A nanobody against a Pasteurellaceae phosphoribosyl-ATP pyrophosphohydrolase

The starting nanobody lay across a largely helical face of this histidine biosynthesis enzyme. All structures and binding changes here were computed, not measured.

Target: MKQDTINQIEGWFRTAVPNPTVDNQRVQLGCHFEEVTEMLEALGLFEGLFCAGDKLFELAAHLREFDNNNKFIEHLSAKEKIELLDALCDQIVTAIGVAHMFGMDIQGALQEVANSNDSKFEDGKPVFNEHGKIAKGKNYFKPELAKFIKKDLGND

Starting design: QVQLVESGGGLVQAGGSLRLSCTASGYDIEGQIAAWYRQAPGKERELVAAILRIGSTSYADSVKGRFTISRDNTKNTVSLQMDSLKPEDTAVYYCNAREKDSGGVLYESFWGQGTQVTVSS

Folding the sequences together gives this model.
């Protein structure tokens, strides 16, 4: 089940971005860091982490919006790519761990998100807006995540 | 089409105040990230302030305590209150907004035309 969901998500990216550019790498890294800031905001920790929240958001925004001399991303050695892959795997493992500690069905939720992302496509193909960015197709639906949260206490 | 229109810029003496406003059309700012950037002559554009999806705010160190970002969802407007202005705040100020859905994948970013703020000594 989880392997099928990951294959679905990878398939989405292969369809949406078949030939990744350096700009795609930079933007995707920025999107990833932005999700961390959103996690901090959800936990009420963003503004209370000294300067960390501000710096993390600034990093994410910079990667998404501006060429910031990210030449190291373009020219990763084989060793650096292995270390990046290891770090990404650890990020996935620890995100699953967070969901578990908060009583969330991450497998079901991730499948719902993957299905929602697929619904942006029409006939299995990306839909582009006037700026060349992926848009929401006519059958798009938002993911419904509330059903994947374990209810607390007391009720049978 | 999405349009972001800034207003409220102008000339002000050091120690003064200005309020910038950015009104969105063709785009709903509720529950989205919006930001103000600025660019001074000869310098790179820099993030000044941002308001996140559920209302958390972020500020550059140089403006903390002096600037306040806010969002009014009923007017579809993001504002930047700038107090205790310094000559170093002189720049073109740009409104930035973007759409990011809950899917965590690619998103679109929009920019205003910019509004000049000049702080004289």
């Amino acid at each position: 089940m989880k392997q099928d969901t990951i294959n679905q998500i990878e398939g989405w990216f292969r369809t949406a971005v078949p030939n990744p550019t350096v700009d795609n790498q930079r933007v995707q890294l920025g999107c990833h860091f932005e999700e961390v800031t959103e996690m901090l905001e959800a936990l009420g920790l963003f503004e209370g982490l000294f300067c960390a929240g501000d710096k993390l958001f600034e990093l994410a925004a910079h990667l998404r919006e501006f060429d910031n001399n990210n030449k190291f991303i373009e020219h990763l050695s084989a060793k650096e790519k292995i270390e990046l892959l290891d770090a990404l795997c650890d990020q996935i493992v620890t995100a699953i761990g967070v969901a578990h500690m908060f009583g969330m069905d991450i497998q079901g939720a991730l499948q719902e998100v993957a299905n929602s992302n697929d619904s942006k496509f029409e006939d299995g193909k990306p839909v582009f807006n006037e700026h060349g960015k992926i848009a929401k197709g006519k059958n798009y639906f938002k993911p419904e995540l509330a059903k994947f949260i374990k209810k607390d206490l007391g009720n049978d | 089409q999405v349009q972001l229109v800034e207003s409220g810029g102008g000339l002000v003496q050091a120690g003064g105040s200005l309020r910038l406003s950015c009104t969105a059309s063709g785009y709903d700012i509720e529950g989205q990230i919006a930001a103000w950037y600025r660019q001074a002559p000869g310098k790179e554009r820099e993030l000044v302030a941002a308001i996140l999806r559920i209302g958390s705010t972020s500020y550059a160190d140089s403006v903390k305590g002096r600037f306040t970002i806010s969002r009014d969802n009923t007017k579809n407007t993001v504002s930047l209150q700038m107090d205790s202005l310094k000559p170093e705040d002189t720049a073109v100020y740009y409104c930035n907004a973007r759409e990011k859905d809950s899917g965590g994948v690619l998103y679109e970013s929009f920019w205003g035309q910019g509004t000049q703020v000049t702080v004289s000594s």

Numbering is sequential along each chain. CDR2 ran past the target's E41, F46 and E47, hydrogen-bonding largely through its backbone, while binder I33, L47, A50 and L52 gathered around target F57. CDR3 stretched from the target's acidic E34, E35 and E38 to its aromatic W12 and F13, and the framework leaned on target F66. Each trial began from the best design so far and was judged against it.

The first trial, I54L+S56A+T57K, gave a variant predicted to bind more avidly, and it was carried forward. These CDR2 swaps gave up side-chain hydrogen bonds to target E41 and E47 but kept the backbone ones, and the leucine reached target A42. Extra nonpolar contact, or a lysine near an acidic surface, may have helped.

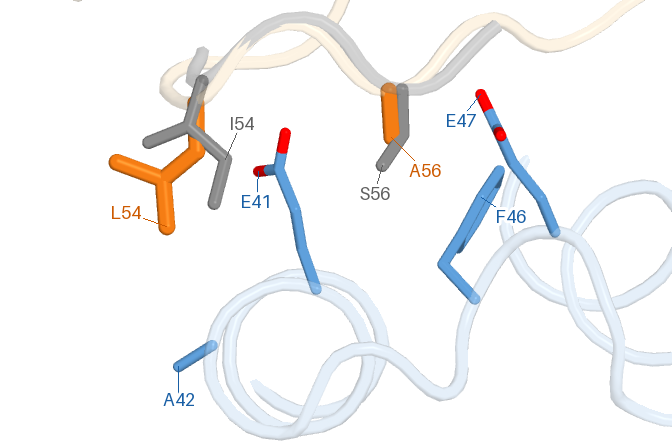
S56A and I54L beside target E41, A42, F46 and E47, with old side chains gray, new ones orange and target residues blue. Throughout, dashed lines are the polar contacts of just the one model drawn; the discussion ignores those that don't recur across predictions.

The next variant, I33F+N96D+D101S, was expected to bind more weakly. In CDR1, phenylalanine held target F57 but lost E34, while in CDR3 the serine gave up the salt bridge to target K120. The new aspartate found no steady partner, so nothing obvious repaid those losses.

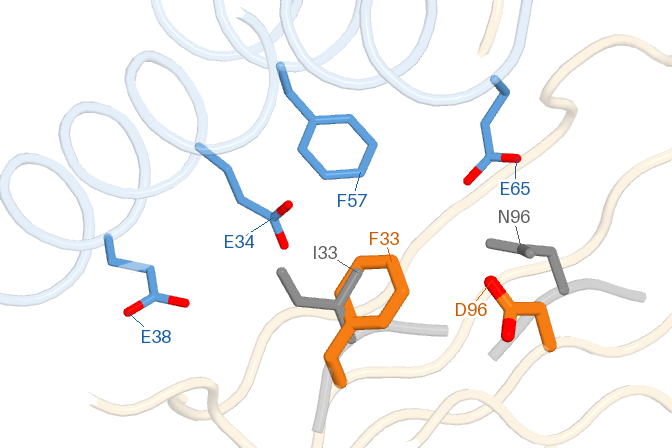
I33F and N96D with target E34, E38, F57 and E65.

The predicted effect of G55A+K100A+G103S was about neutral, and it was not kept. Alanine 55 preserved the backbone bond to target E41. Removing the lysine cost salt bridges to target E35 and E38, perhaps offset by new hydrogen bonds, including one from serine 103 to target K120.

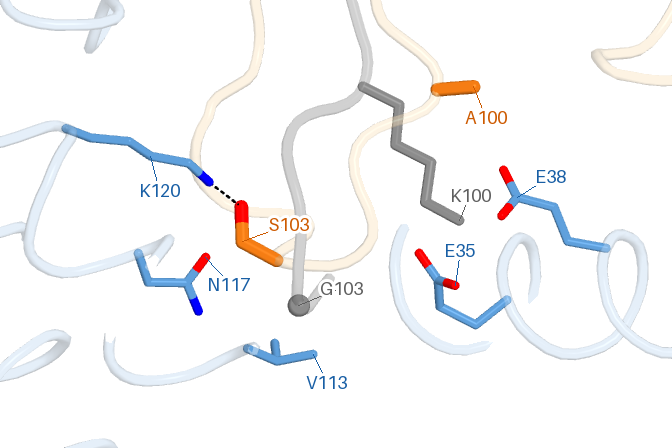
G103S and K100A with target E35, E38, N117 and K120.

Against the best design so far, A56S+K57T+E99L was modelled as the weaker binder. Restoring serine and threonine recovered their hydrogen bonds to target E41 and E47, but leucine in CDR3 lost the salt bridge to target K136. Either the reversions or that loss could have been responsible.

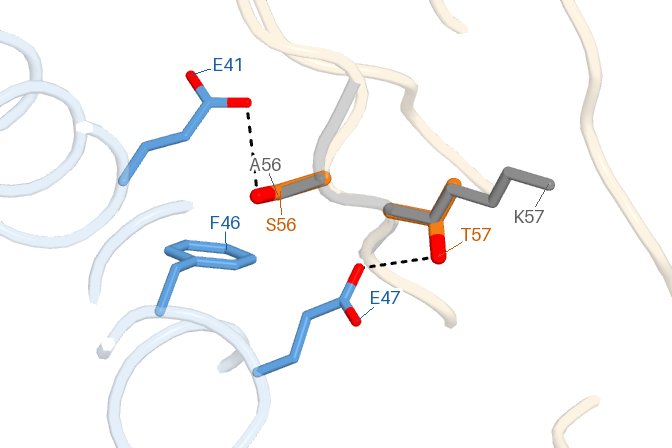
A56S and K57T beside target E41, F46 and E47.

The L52G+Y59E+G103S variant was predicted to bind less avidly. Binder L52 had nestled against target E41, F46 and F57, and glycine left that space empty, which I suspect mattered most. The glutamate also brought negative charge near target D54, while serine 103 now bonded through its backbone to target N117.

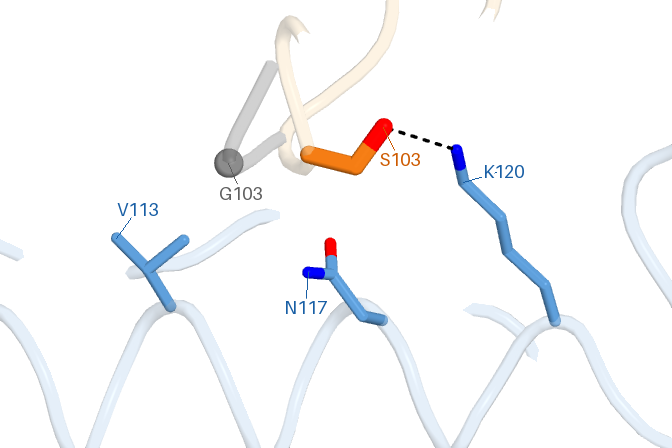
G103S with target V113, N117 and K120.

With S58A+V105I, binding was expected to stay roughly unchanged, and the swaps were set aside. Alanine traded a hydrogen bond to target D54 for contact with target F57. Isoleucine met the same target W12, F13 and N117 as valine, so its extra carbon found no new partner.

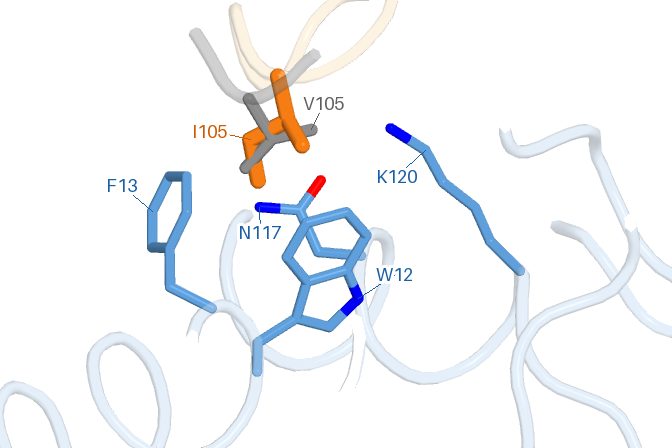
V105I with target W12, F13, N117 and K120.

The computed effect of R53K+R98V was an improvement, and this became the best design so far. Lysine kept the salt bridge to target E38 and also lay against that residue. Valine surrendered a salt bridge to target E34 but removed a positive charge from beside target R64, plausibly relieving repulsion. Binder Y107 also gained target V27, while binder E99 lost its bridge to target K136.

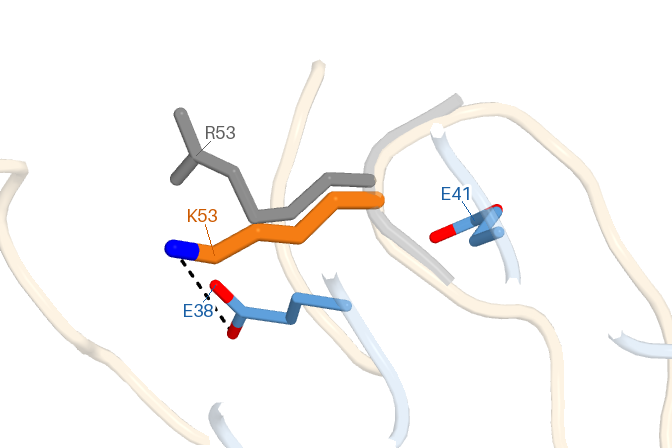
R53K beside target E38 and E41.

L54F+G104W+Y107W made a weaker predicted binder. Phenylalanine added contact with target A42, and tryptophan 104 spread across target I9, W12, F13 and V113. Tryptophan 107, however, abandoned the tyrosine's seat against target V27, C31, R64 and E65. The new surface apparently could not compensate.

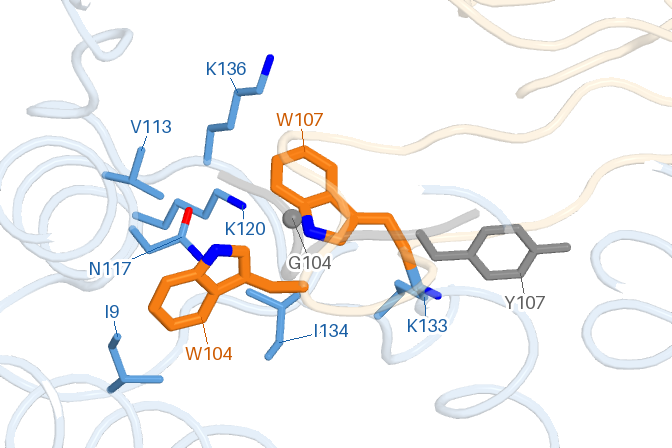
Y107W and G104W with target I9, V113, N117 and K133.

The K57N+K100E+F110I variant was predicted to bind less avidly. Asparagine kept the backbone bond to target E47, and position 110 had scarcely been involved. The glutamate looked the culprit, replacing salt bridges with like charge beside target E34 and E35. That would be harsher than simply removing the charge, as alanine had.

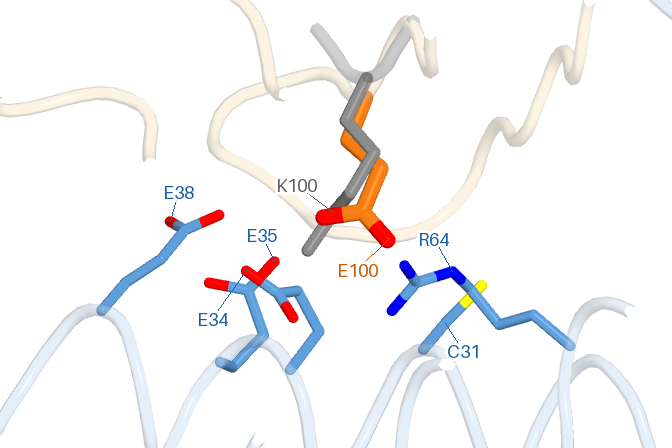
K100E with target C31, E34, E35 and E38.

Q32K+A34M+S102M was expected to bind more tightly, and it was carried forward. In CDR3, serine had rested on target P143, whereas methionine lay against target W12, N117 and F121, a good setting for a flexible nonpolar chain. Binder K100 also gained a salt bridge to target E34. The CDR1 swaps showed no obvious benefit: methionine 34 made no steady contact, and lysine 32 approached the like-charged target K133.

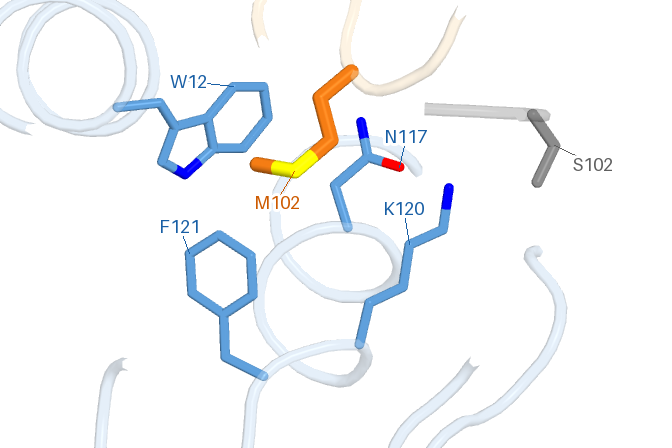
S102M with target W12, N117, K120 and F121, the old binder laid onto the new pose.

For I29V+K57T+M102S, the predicted effect was a reduction in binding. Position 29 stayed off the interface, and threonine regained its hydrogen bond to target E47. Serine 102 left the aromatic patch for target P143, supporting the case for methionine without isolating it.

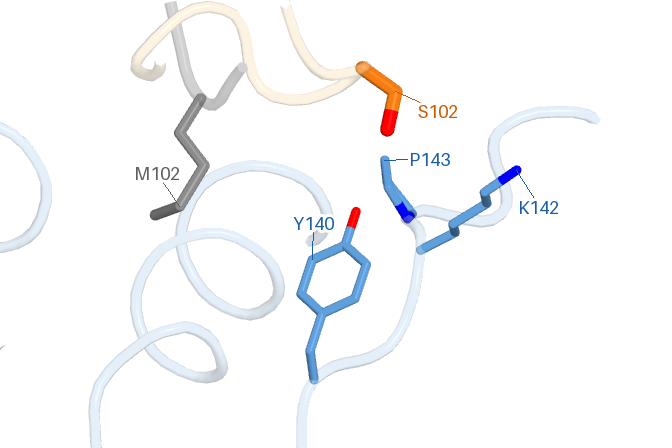
M102S with target Y140, K142 and P143, the old binder laid onto the new pose.

K57T+Y107R was modelled as a far weaker binder. Arginine kept only target V27, losing the tyrosine's contact with target C31 and its hydrogen bonds to target R64 and E65. Positive charge would also be unwelcome near that R64. Since K57T had accompanied smaller losses before, I would mainly blame the arginine.

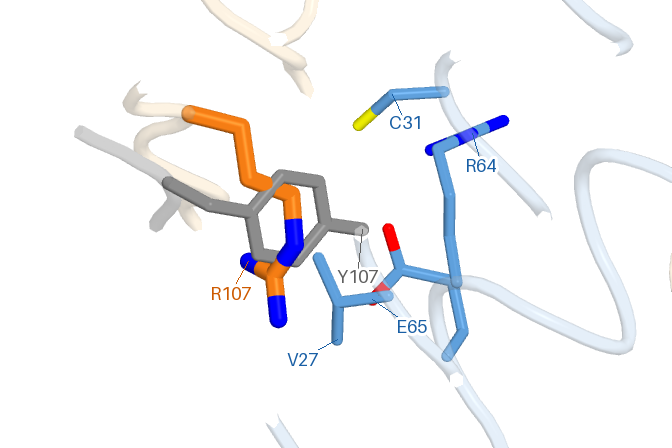
Y107R with target V27, C31, R64 and E65.

The D28L+N96D+Y107F variant was predicted to bind less avidly. Phenylalanine filled the tyrosine's site but, lacking the hydroxyl, made no hydrogen bonds to target R64 and E65. Aspartate 96 put like charge near the same E65, so either could have hurt. Leucine 28 stayed clear of the target.

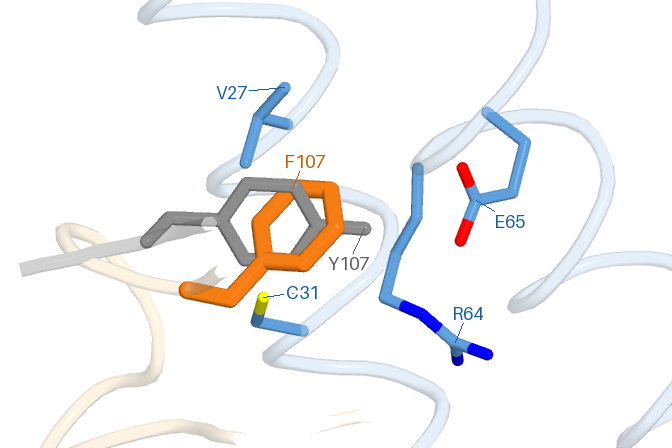
Y107F with target V27, C31, R64 and E65.

D101Y+V105Y was expected to weaken binding. Tyrosine 101 touched target K120 and I134 but could not replace the salt bridge to K120. Tyrosine 105 reached target A16 and F121 while losing F13. The rings seem to have been a poor trade for charge pairing and a compact fit.

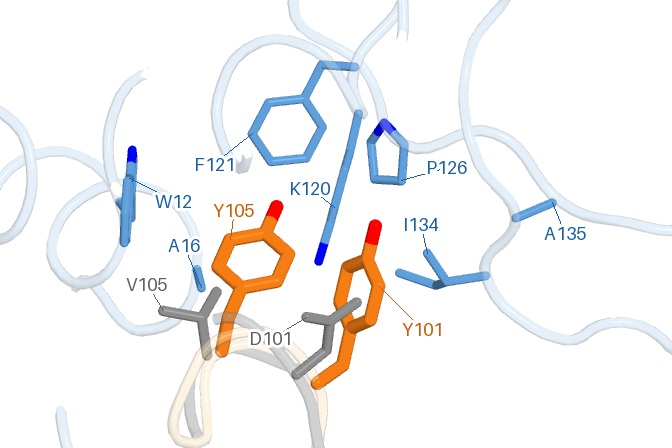
V105Y and D101Y with target W12, A16, K120, F121 and I134.

The computed effect of I33N+A56Y+V105F was a large reduction. Asparagine bonded to target E34 but let go of F57. Tyrosine reached target D54, while the backbone bonds from binder K57 and Y59 disappeared, suggesting that its bulk disturbed CDR2. Phenylalanine added target I9 and N117, so fresh contacts alone were a poor guide.

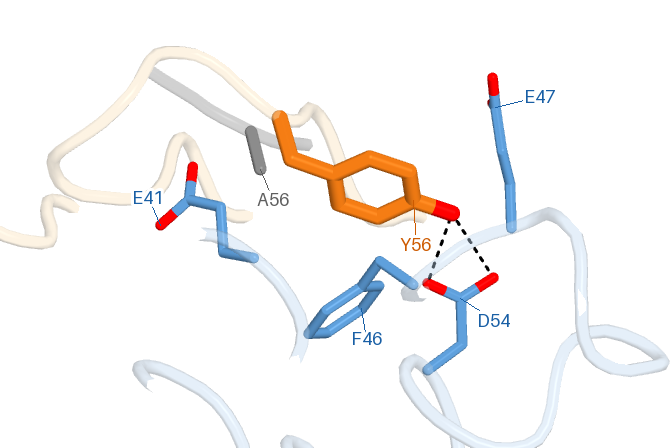
A56Y with target E41, F46, E47 and D54.

Against the best design so far, K32W+M102L was modelled as the weaker binder. Tryptophan removed the like charge near target K133 but found no steady contact. Leucine lay against target K142 and P143 instead of W12 and F121, hinting that methionine's unbranched reach mattered beyond its being nonpolar.

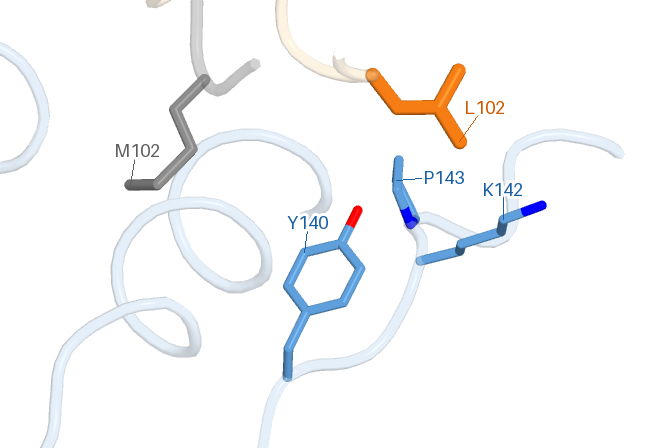
M102L with target Y140, K142 and P143, the old binder laid onto the new pose.

The K57T+S58L variant was predicted to bind less avidly. Threonine again bonded to target E47. Leucine kept target F46 and F57, but both the serine's hydrogen bond and binder Y59's backbone bond to target D54 were lost. With alanine tolerated earlier, bulk at 58 or the missing lysine seems likelier than the missing hydroxyl.

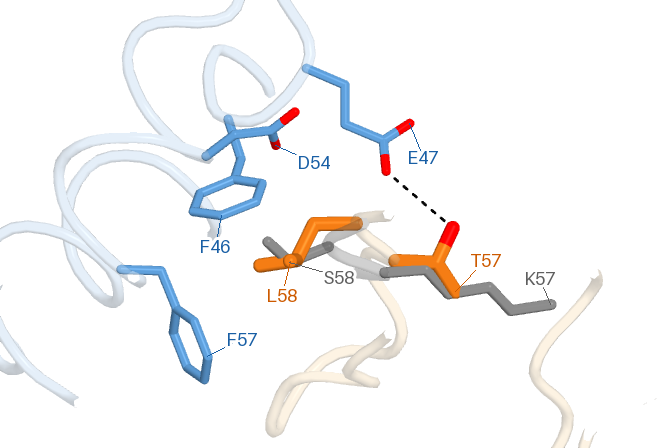
S58L and K57T with target F46, E47, D54 and F57.

The best design overall came from the tenth trial and carried Q32K+A34M+R53K+I54L+S56A+T57K+R98V+S102M. It had a confidently modelled interface and was predicted to bind far better than the start.

Final design: QVQLVESGGGLVQAGGSLRLSCTASGYDIEGKIMAWYRQAPGKERELVAAILKLGAKSYADSVKGRFTISRDNTKNTVSLQMDSLKPEDTAVYYCNAVEKDMGGVLYESFWGQGTQVTVSS

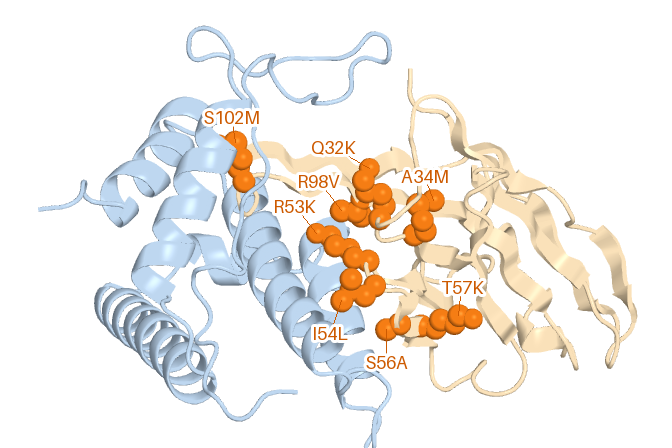
The whole final complex, target pale blue and binder pale orange, with side chains that differ from the start as orange spheres.

No swap was tested alone, so the lessons are inferences. The predictions favor a CDR2 backbone bonded to target E41, E47 and D54, with small side chains at binder 56 and 58, and aliphatic I33 and L52 against target F57. They lean toward lysine at binder 53, 57 and 100 along the acidic surface, although alanine at 100 was tolerated in combination.

In CDR3 they favor an uncharged residue at 98, aspartate at 101 for target K120, methionine at 102 for target W12 and F121, and valine or isoleucine at 105. Tyrosine at 107 appears especially well suited, offering a ring for target V27 and C31 and a hydroxyl for target R64 and E65. They disfavor acids at binder 96 and 100, arginine near target R64, an emptied position 52, and large rings at 56 or 105, even when those add contacts.